Mutating a nanobody against a bacterial HicB-like antitoxin

How can a binder cover oily side chains without stranding the polar groups beside them? The target, a bacterial HicB-like antitoxin domain-containing protein, poses this problem at a site where leucines and aromatic rings lie among acids and threonines. The binder is a 124-residue nanobody. All structures and binding outcomes here are computed estimates, untested by experiment.

Target sequence: MIVGILFEKIQDKDFPAGYYYAHIPSLGLTTHGFGIEGAIEAAKDLISLWMAEKKANDETFNISPELLYSTIEINENAIQSA

Starting nanobody: EVQLVESGGGVVQPGGSLRLSCAASGFTFSDSEMEWVRQAPGKGPEWVSSIFAGTDSPLYADSVKGRFTISRDNSKNTLYLQMNSLRPEDTALYYCARGIHGFFNPELALLGYSSQGTLVTVSS

Predicted starting complex, target first:
């Protein structure tokens, strides 16, 4: 089973340096871990717990493998100042 | 093999204090993020606090910030939660958990490596 993950470096001052969020949009889940490797391991663990909960509740689930990431350009001069 | 055992729960009056302890075994405690999750009667689980490995930096839910203090003693493999200025709404089963998922996913954190829970009742 293949699941898309988006990583986001955590810049919250309350978090220690080197932590990343792991976002799993197809499941609506988020976790975090130390480094990309730690965030991957956390995501695998969280997905396993999520599937166990679904099985325990006799629920089925559908996972879309499609995950699209893109960028857009924002013109800062068009943004109204506060 | 992973075991987490809480203690220190009980009945206190509003404004009182309690200190919960969570003894850990079966994993490298000093390398693990640890957290407290609580579940009030008839409600879903709620994340309370987390403590990071290494730095021991704490995070708190807004509902307990300024009243609760999370800490750990790596030489004793023990996690603590000091609860001050207790309110009736703090009444719950308190679980300690090894993991990092409780902040976003408190229900799933309890399915992982978590304790059996210790009851805190705040009433007159």

Numbering runs sequentially along each chain and follows no antibody scheme. Mutations are always in the binder, whose recognition loops are CDR1, CDR2 and CDR3. Each variant is compared with the parent sequence, meaning the best design so far.

1. Problem: I'm tempted to drop H101F from the panel. Would that mean missing a better binder? Solution: No, drop it; predicted binding declines. This CDR3 mutation keeps a ring but removes its hydrogen-bonding nitrogens. Neither the starting nanobody nor the variant can be placed reliably on the target, so no particular contact can be blamed.

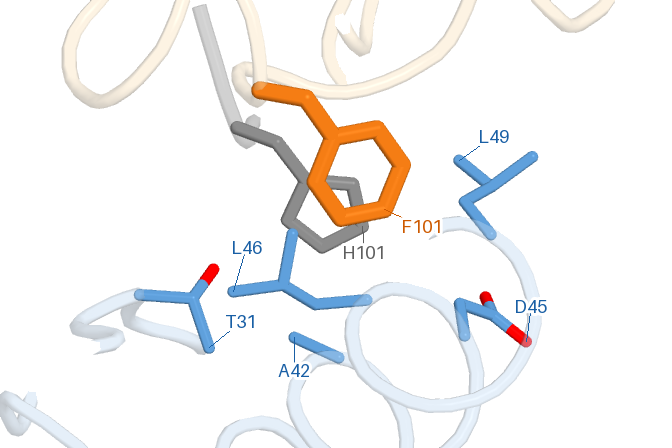
H101F near target Thr31, Asp45 and Leu46, with the old side chain gray, the new one orange and target residues blue. The close-ups each come from a single predicted structure, whose polar contacts are dashed; the text counts only contacts that most of the models share.

2. Problem: Could T55V with L108A give the binder a tighter hold? Solution: No, a looser hold is predicted. Binder position 55 in CDR2 loses a hydroxyl, and position 108 in CDR3 loses most of its hydrocarbon. The binding geometry is uncertain, and the two effects cannot be separated.

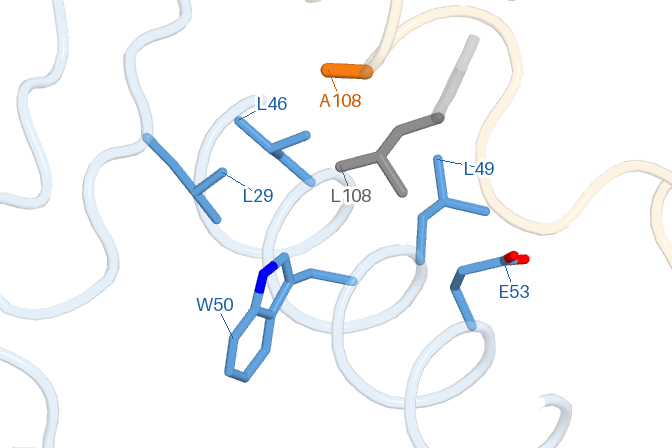
L108A with target Leu46, Leu49, Trp50 and Glu53.

3. Problem: I'm worried N105L with L108I might wreck binding. Should I be? Solution: Yes, binding is predicted to worsen. In CDR3, an amide becomes a hydrocarbon and a leucine's branch moves closer to the backbone. Without a dependable model of the complex, either could be responsible.

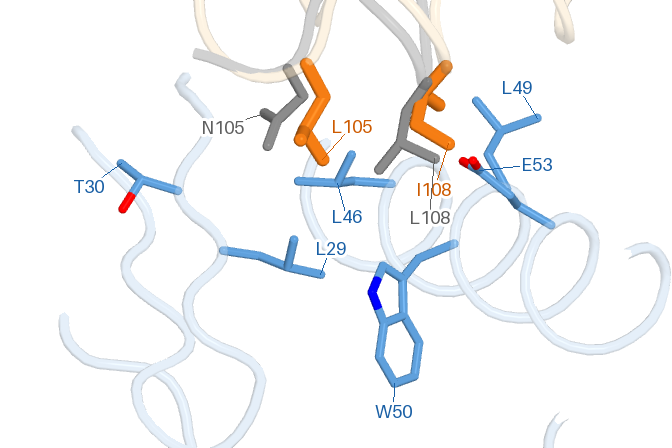
N105L and L108I with target Leu29, Thr30, Leu46 and Trp50.

4. Problem: Is it correct to say that the variant with T55L and S57L outperforms the parent sequence? Solution: Incorrect; it is expected to underperform. Two small polar CDR2 residues become larger and greasier, but how they meet the target is unresolved.

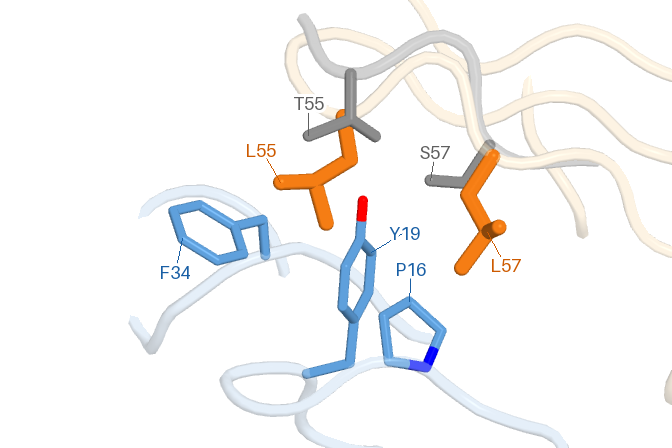
T55L and S57L near target Pro16, Tyr19 and Phe34, with the old binder laid onto the new pose.

5. Problem: State how L111H alters the interaction with the target. Solution: The predicted interaction is essentially unaltered. A polar ring replaces leucine late in CDR3, with no trustworthy contacts to compare. The parent sequence keeps Leu111.

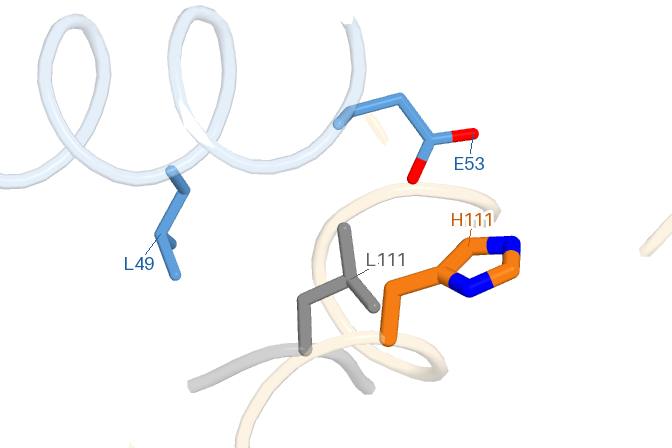
L111H with target Leu49 and Glu53.

6. Problem: Would dropping the variant with E33L and N105P mean missing a better binder? Solution: No, computed binding declines. CDR1 loses a negative charge while proline restricts the CDR3 backbone. Either might be costly, and the structures are too uncertain to decide.

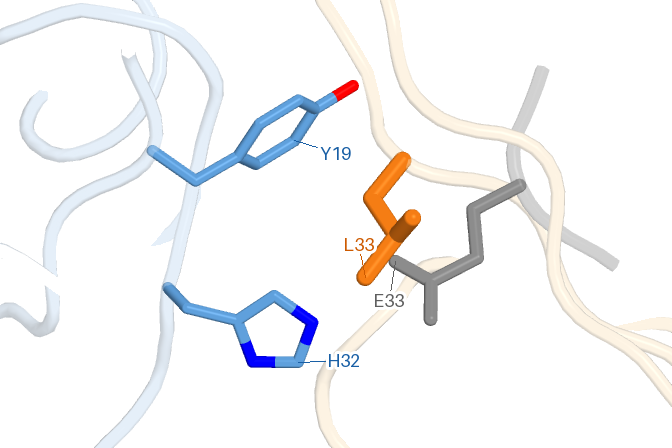
E33L with target Tyr19 and His32.

7. Problem: Could E33F alone tighten the hold on the target? Solution: No, the modelled hold is looser. Here the change at binder position 33 is isolated, which suggests that glutamate offers something a large nonpolar ring cannot, although neither model establishes a partner for it.

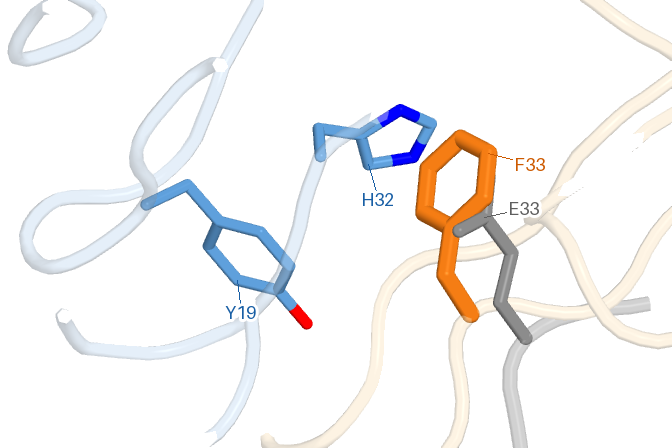
E33F with target Tyr19 and His32.

8. Problem: Should I worry that I100R with H101D might harm binding? Solution: Yes, binding is expected to worsen. The pair puts opposite charges side by side in CDR3. Charges are costly to bury without partners, but with no settled binding orientation that explanation is only a guess.

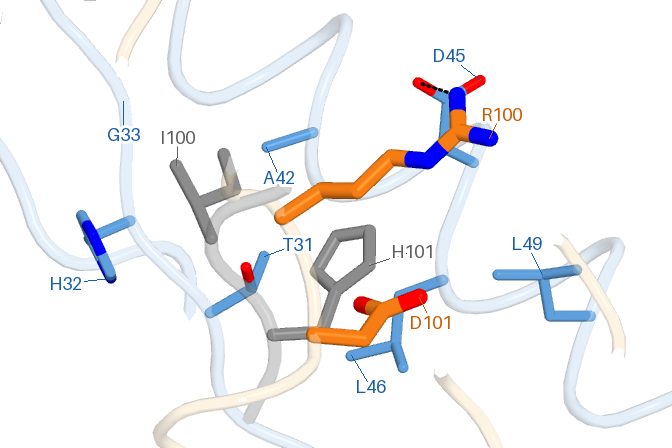
I100R and H101D with target Thr31, His32, Ala42 and Asp45.

9. Problem: Is it correct that the N105G variant binds better than the parent sequence? Solution: Incorrect; it underperforms in the prediction. Glycine removes the amide side chain and gives CDR3 more freedom, and no reliable contacts show which matters. The starting nanobody remains the parent sequence.

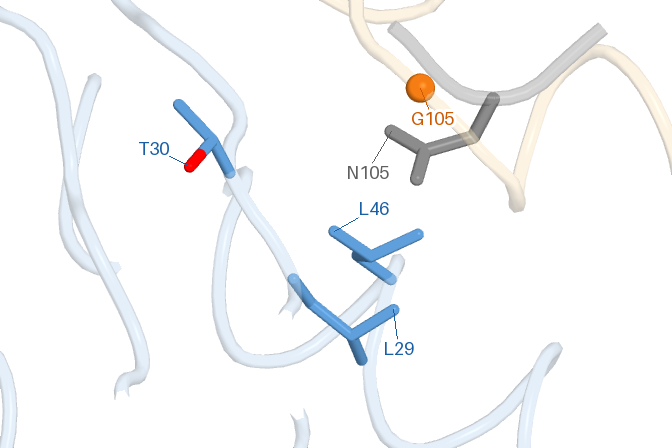
N105G with target Leu29, Thr30 and Leu46.

10. Problem: State how A53P with F103L alters the interaction. Solution: The predicted interaction is enhanced, and the binder now takes a credible position on the target. Binder Pro53 in CDR2 only grazes target Tyr19, and binder Leu103 in CDR3 only brushes target Phe15, so direct contacts explain little. Proline may steady its loop, or leucine may fit more easily than phenylalanine, but neither can be credited alone. Both mutations enter the parent sequence.

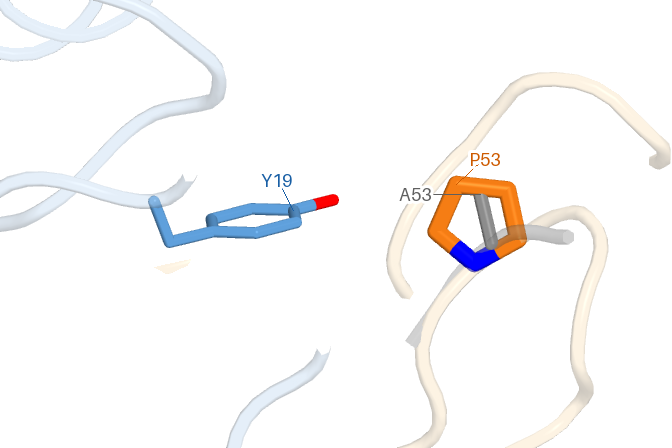
A53P with target Tyr19.

11. Problem: I'm tempted to leave out I100F. Would I miss a better binder? Solution: No, it is predicted to bind about the same. Binder Ile100 rests against target His32 and Ala42 and makes a backbone hydrogen bond to His32. Phenylalanine keeps the Ala42 contact, loses the His32 packing and shifts the bond to target Thr31. This looks like an even trade, and the parent sequence is unchanged.

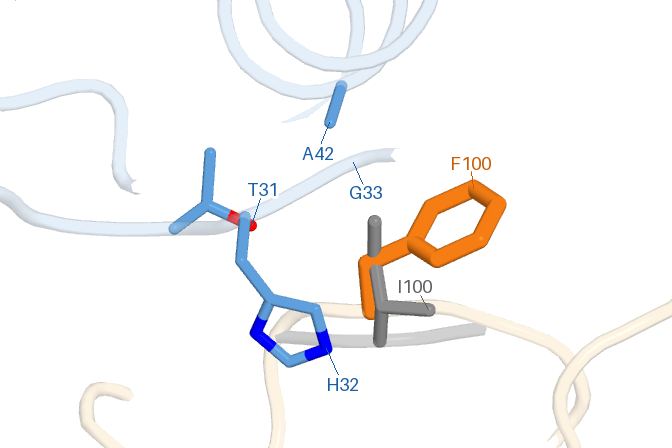
I100F with target Thr31, His32 and Ala42.

12. Problem: Could E33R give the binder a firmer grip? Solution: No, the predicted grip is far looser. Binder Glu33 lies against target His32 and hydrogen-bonds to it, whereas the arginine variant has no dependable placement. Arginine is longer, oppositely charged and unable to accept that bond. Together with the declines for phenylalanine and the leucine-containing pair, this suggests that the histidine favors an acceptor here.

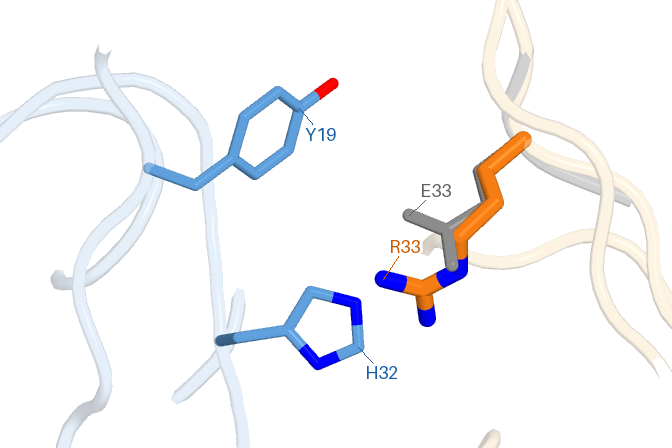
E33R near target Tyr19 and His32, with the variant laid onto the earlier design's pose.

13. Problem: I'm worried L108R might spoil binding. Should I be? Solution: Yes, computed binding worsens. Binder Leu108 nestles against Leu46, Leu49, Trp50 and Glu53 on the target helix, and with arginine the complex becomes uncertain. Despite its glutamate, this patch is mostly hydrophobic and probably accommodates a charge poorly.

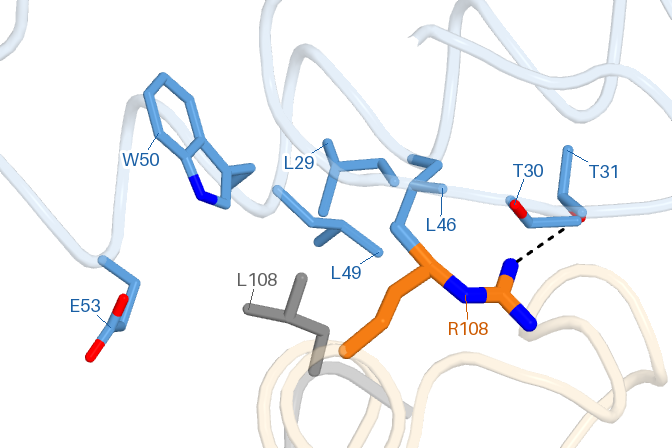
L108R with target Leu46, Leu49, Trp50 and Glu53.

14. Problem: Is it correct to say that L103G improves on the parent sequence? Solution: Incorrect; weaker binding is predicted. Binder Leu103 hardly reaches target Phe15, yet the glycine variant loses its well-defined placement. So slight a contact does not readily explain the decline, and added flexibility in CDR3 may be the cause.

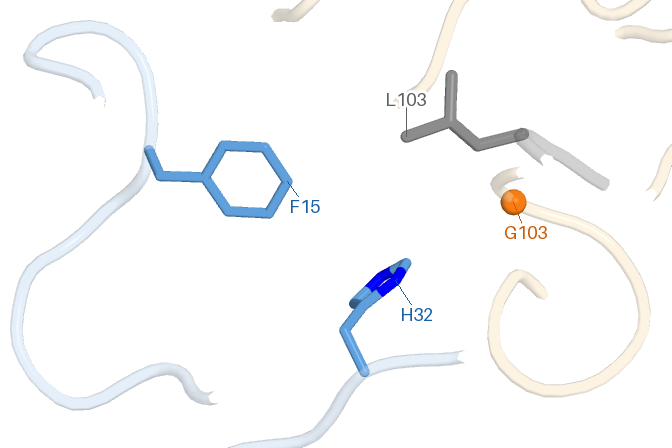
L103G with target Phe15 and His32.

15. Problem: State how L111F changes the interaction between binder and target. Solution: The modelled interaction is enhanced. Binder Leu111 contacts only target Glu53, whereas phenylalanine spreads across Leu49, Ala52, Glu53 and Ala56 on the helix. The small alanines plausibly leave room for a broad nonpolar ring, a role that the more polar histidine may have filled less well in the starting nanobody. The gain comes despite the loss of binder Ile100's backbone hydrogen bond to target His32. L111F joins the parent sequence.

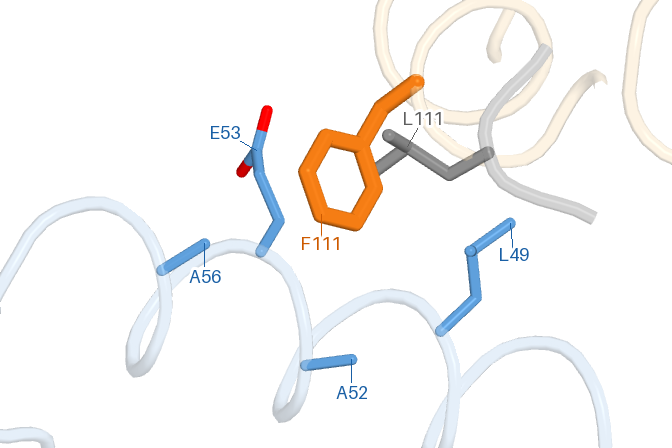
L111F with target Leu49, Ala52, Glu53 and Ala56.

16. Problem: If I drop I100P from the panel, will I miss a better binder? Solution: Yes, keep it; it is predicted to bind better. Binder Ile100 now leans on target Ala42, while proline sits against target His32 instead. Binder Ser57 also gains contact with target Pro16. Since phenylalanine's extra bulk brought no benefit, proline may help by holding CDR3 in a suitable shape. I100P is carried forward.

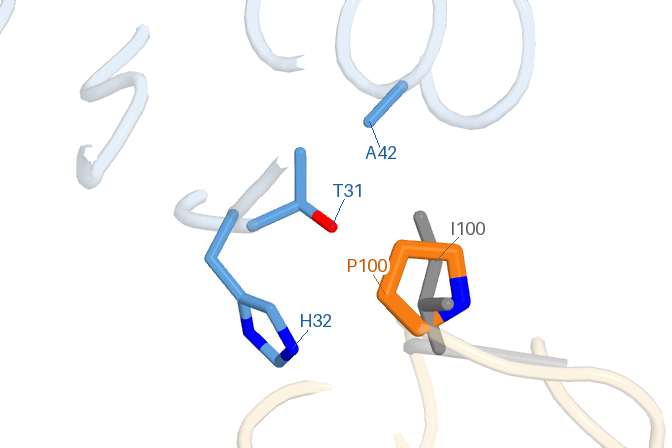
I100P with target Thr31, His32 and Ala42.

17. Problem: Could H101F tighten the hold of the current parent sequence? Solution: No, the predicted hold stays similar. Binder His101 hydrogen-bonds to target Thr31 and Asp45 and touches Thr31, Ala42 and Leu46. Phenylalanine gives up those bonds and lies against Asp45 and Leu46, while a new backbone hydrogen bond from binder Pro100 to target Thr31 may compensate. The same mutation fared worse in the starting nanobody, so its effect appears to depend on context. His101 stays.

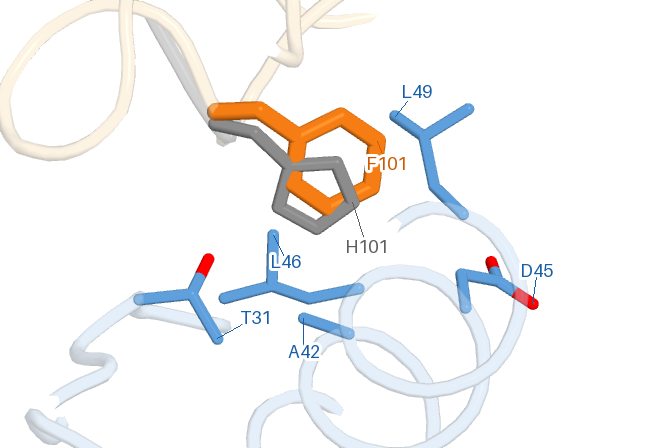
H101F with target Thr31, Ala42, Asp45 and Leu46.

18. Problem: Should I be worried about combining F52Y with L108K? Solution: Yes, binding is predicted to worsen. Binder Tyr52 keeps phenylalanine's contacts with target Phe15, Pro16 and Tyr19 and adds His32. Binder Lys108 still meets target Leu46, Trp50 and Glu53, and forms a salt bridge with Glu53. Elsewhere, binder Pro100 gains a backbone hydrogen bond to target His32, and binder Leu103 settles against target Phe15. These gains do not explain the decline. Stripping water from the lysine may cost more than the bridge repays, consistent with L108R, but the tyrosine could also be responsible.

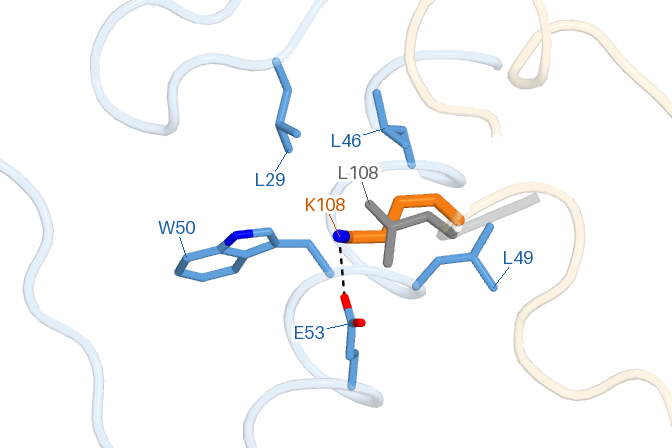
L108K with target Leu46, Trp50 and Glu53.

19. Problem: Is it correct to say that the H101T variant outperforms the parent sequence? Solution: Incorrect; predicted performance is on par. Threonine loses histidine's hydrogen bonds to target Thr31 and Asp45 and only skims Leu46 and Leu49, while binder Leu103 gains contact with target His32. The histidine's bonds may contribute little overall, or nearby adjustments may offset their loss. The mutation is not adopted.

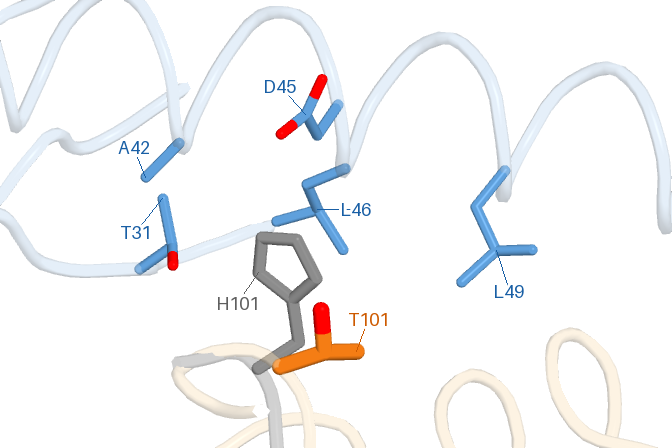
H101T with target Thr31, Asp45, Leu46 and Leu49.

The best design overall carries A53P, I100P, F103L and L111F. Its predicted binding is far better than that of the starting nanobody, and its interface is modelled with moderate confidence.

Final sequence: EVQLVESGGGVVQPGGSLRLSCAASGFTFSDSEMEWVRQAPGKGPEWVSSIFPGTDSPLYADSVKGRFTISRDNSKNTLYLQMNSLRPEDTALYYCARGPHGLFNPELALFGYSSQGTLVTVSS

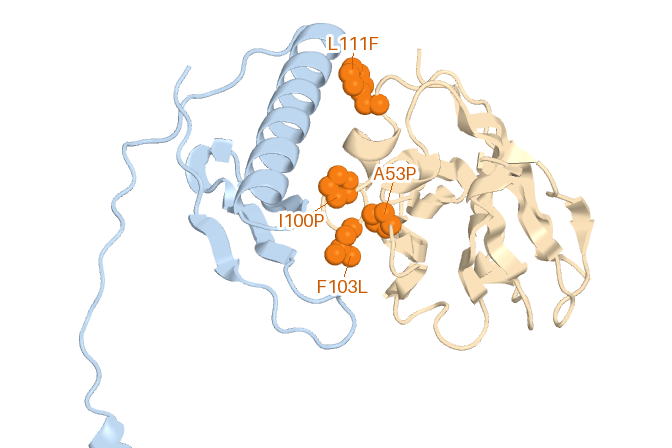
The final complex, with the target pale blue, the binder pale orange and side chains that differ from the start as orange spheres.

Against the target helix, the predictions favor nonpolar side chains: binder Leu108 on target Leu46, Trp50 and Glu53, and binder Phe111 across target Ala52, Glu53 and Ala56. At target His32, they favor a hydrogen-bond acceptor, binder Glu33, alongside a compact, rigid Pro100. Binder Pro53 and Leu103 are supported as a pair. Position 101 is more permissive in the final background, where histidine, phenylalanine and threonine perform alike.

The rest of the modelled interface is less directly tested. Binder Phe52 covers target Phe15, Pro16 and Tyr19, while binder Ser57 and Leu59 line the target loop from Asp14 to Pro16. Binder Phe104 meets target Tyr21 and Thr30, and binder Asn105 touches target Leu46.

The predictions argue against arginine or large nonpolar residues at binder position 33, positive charge at 108, and glycine at 103 or 105. They favor nonpolar cover for the helix, a polar partner for the target histidine and, by inference, a restrained CDR3, more than a simple increase in contacts.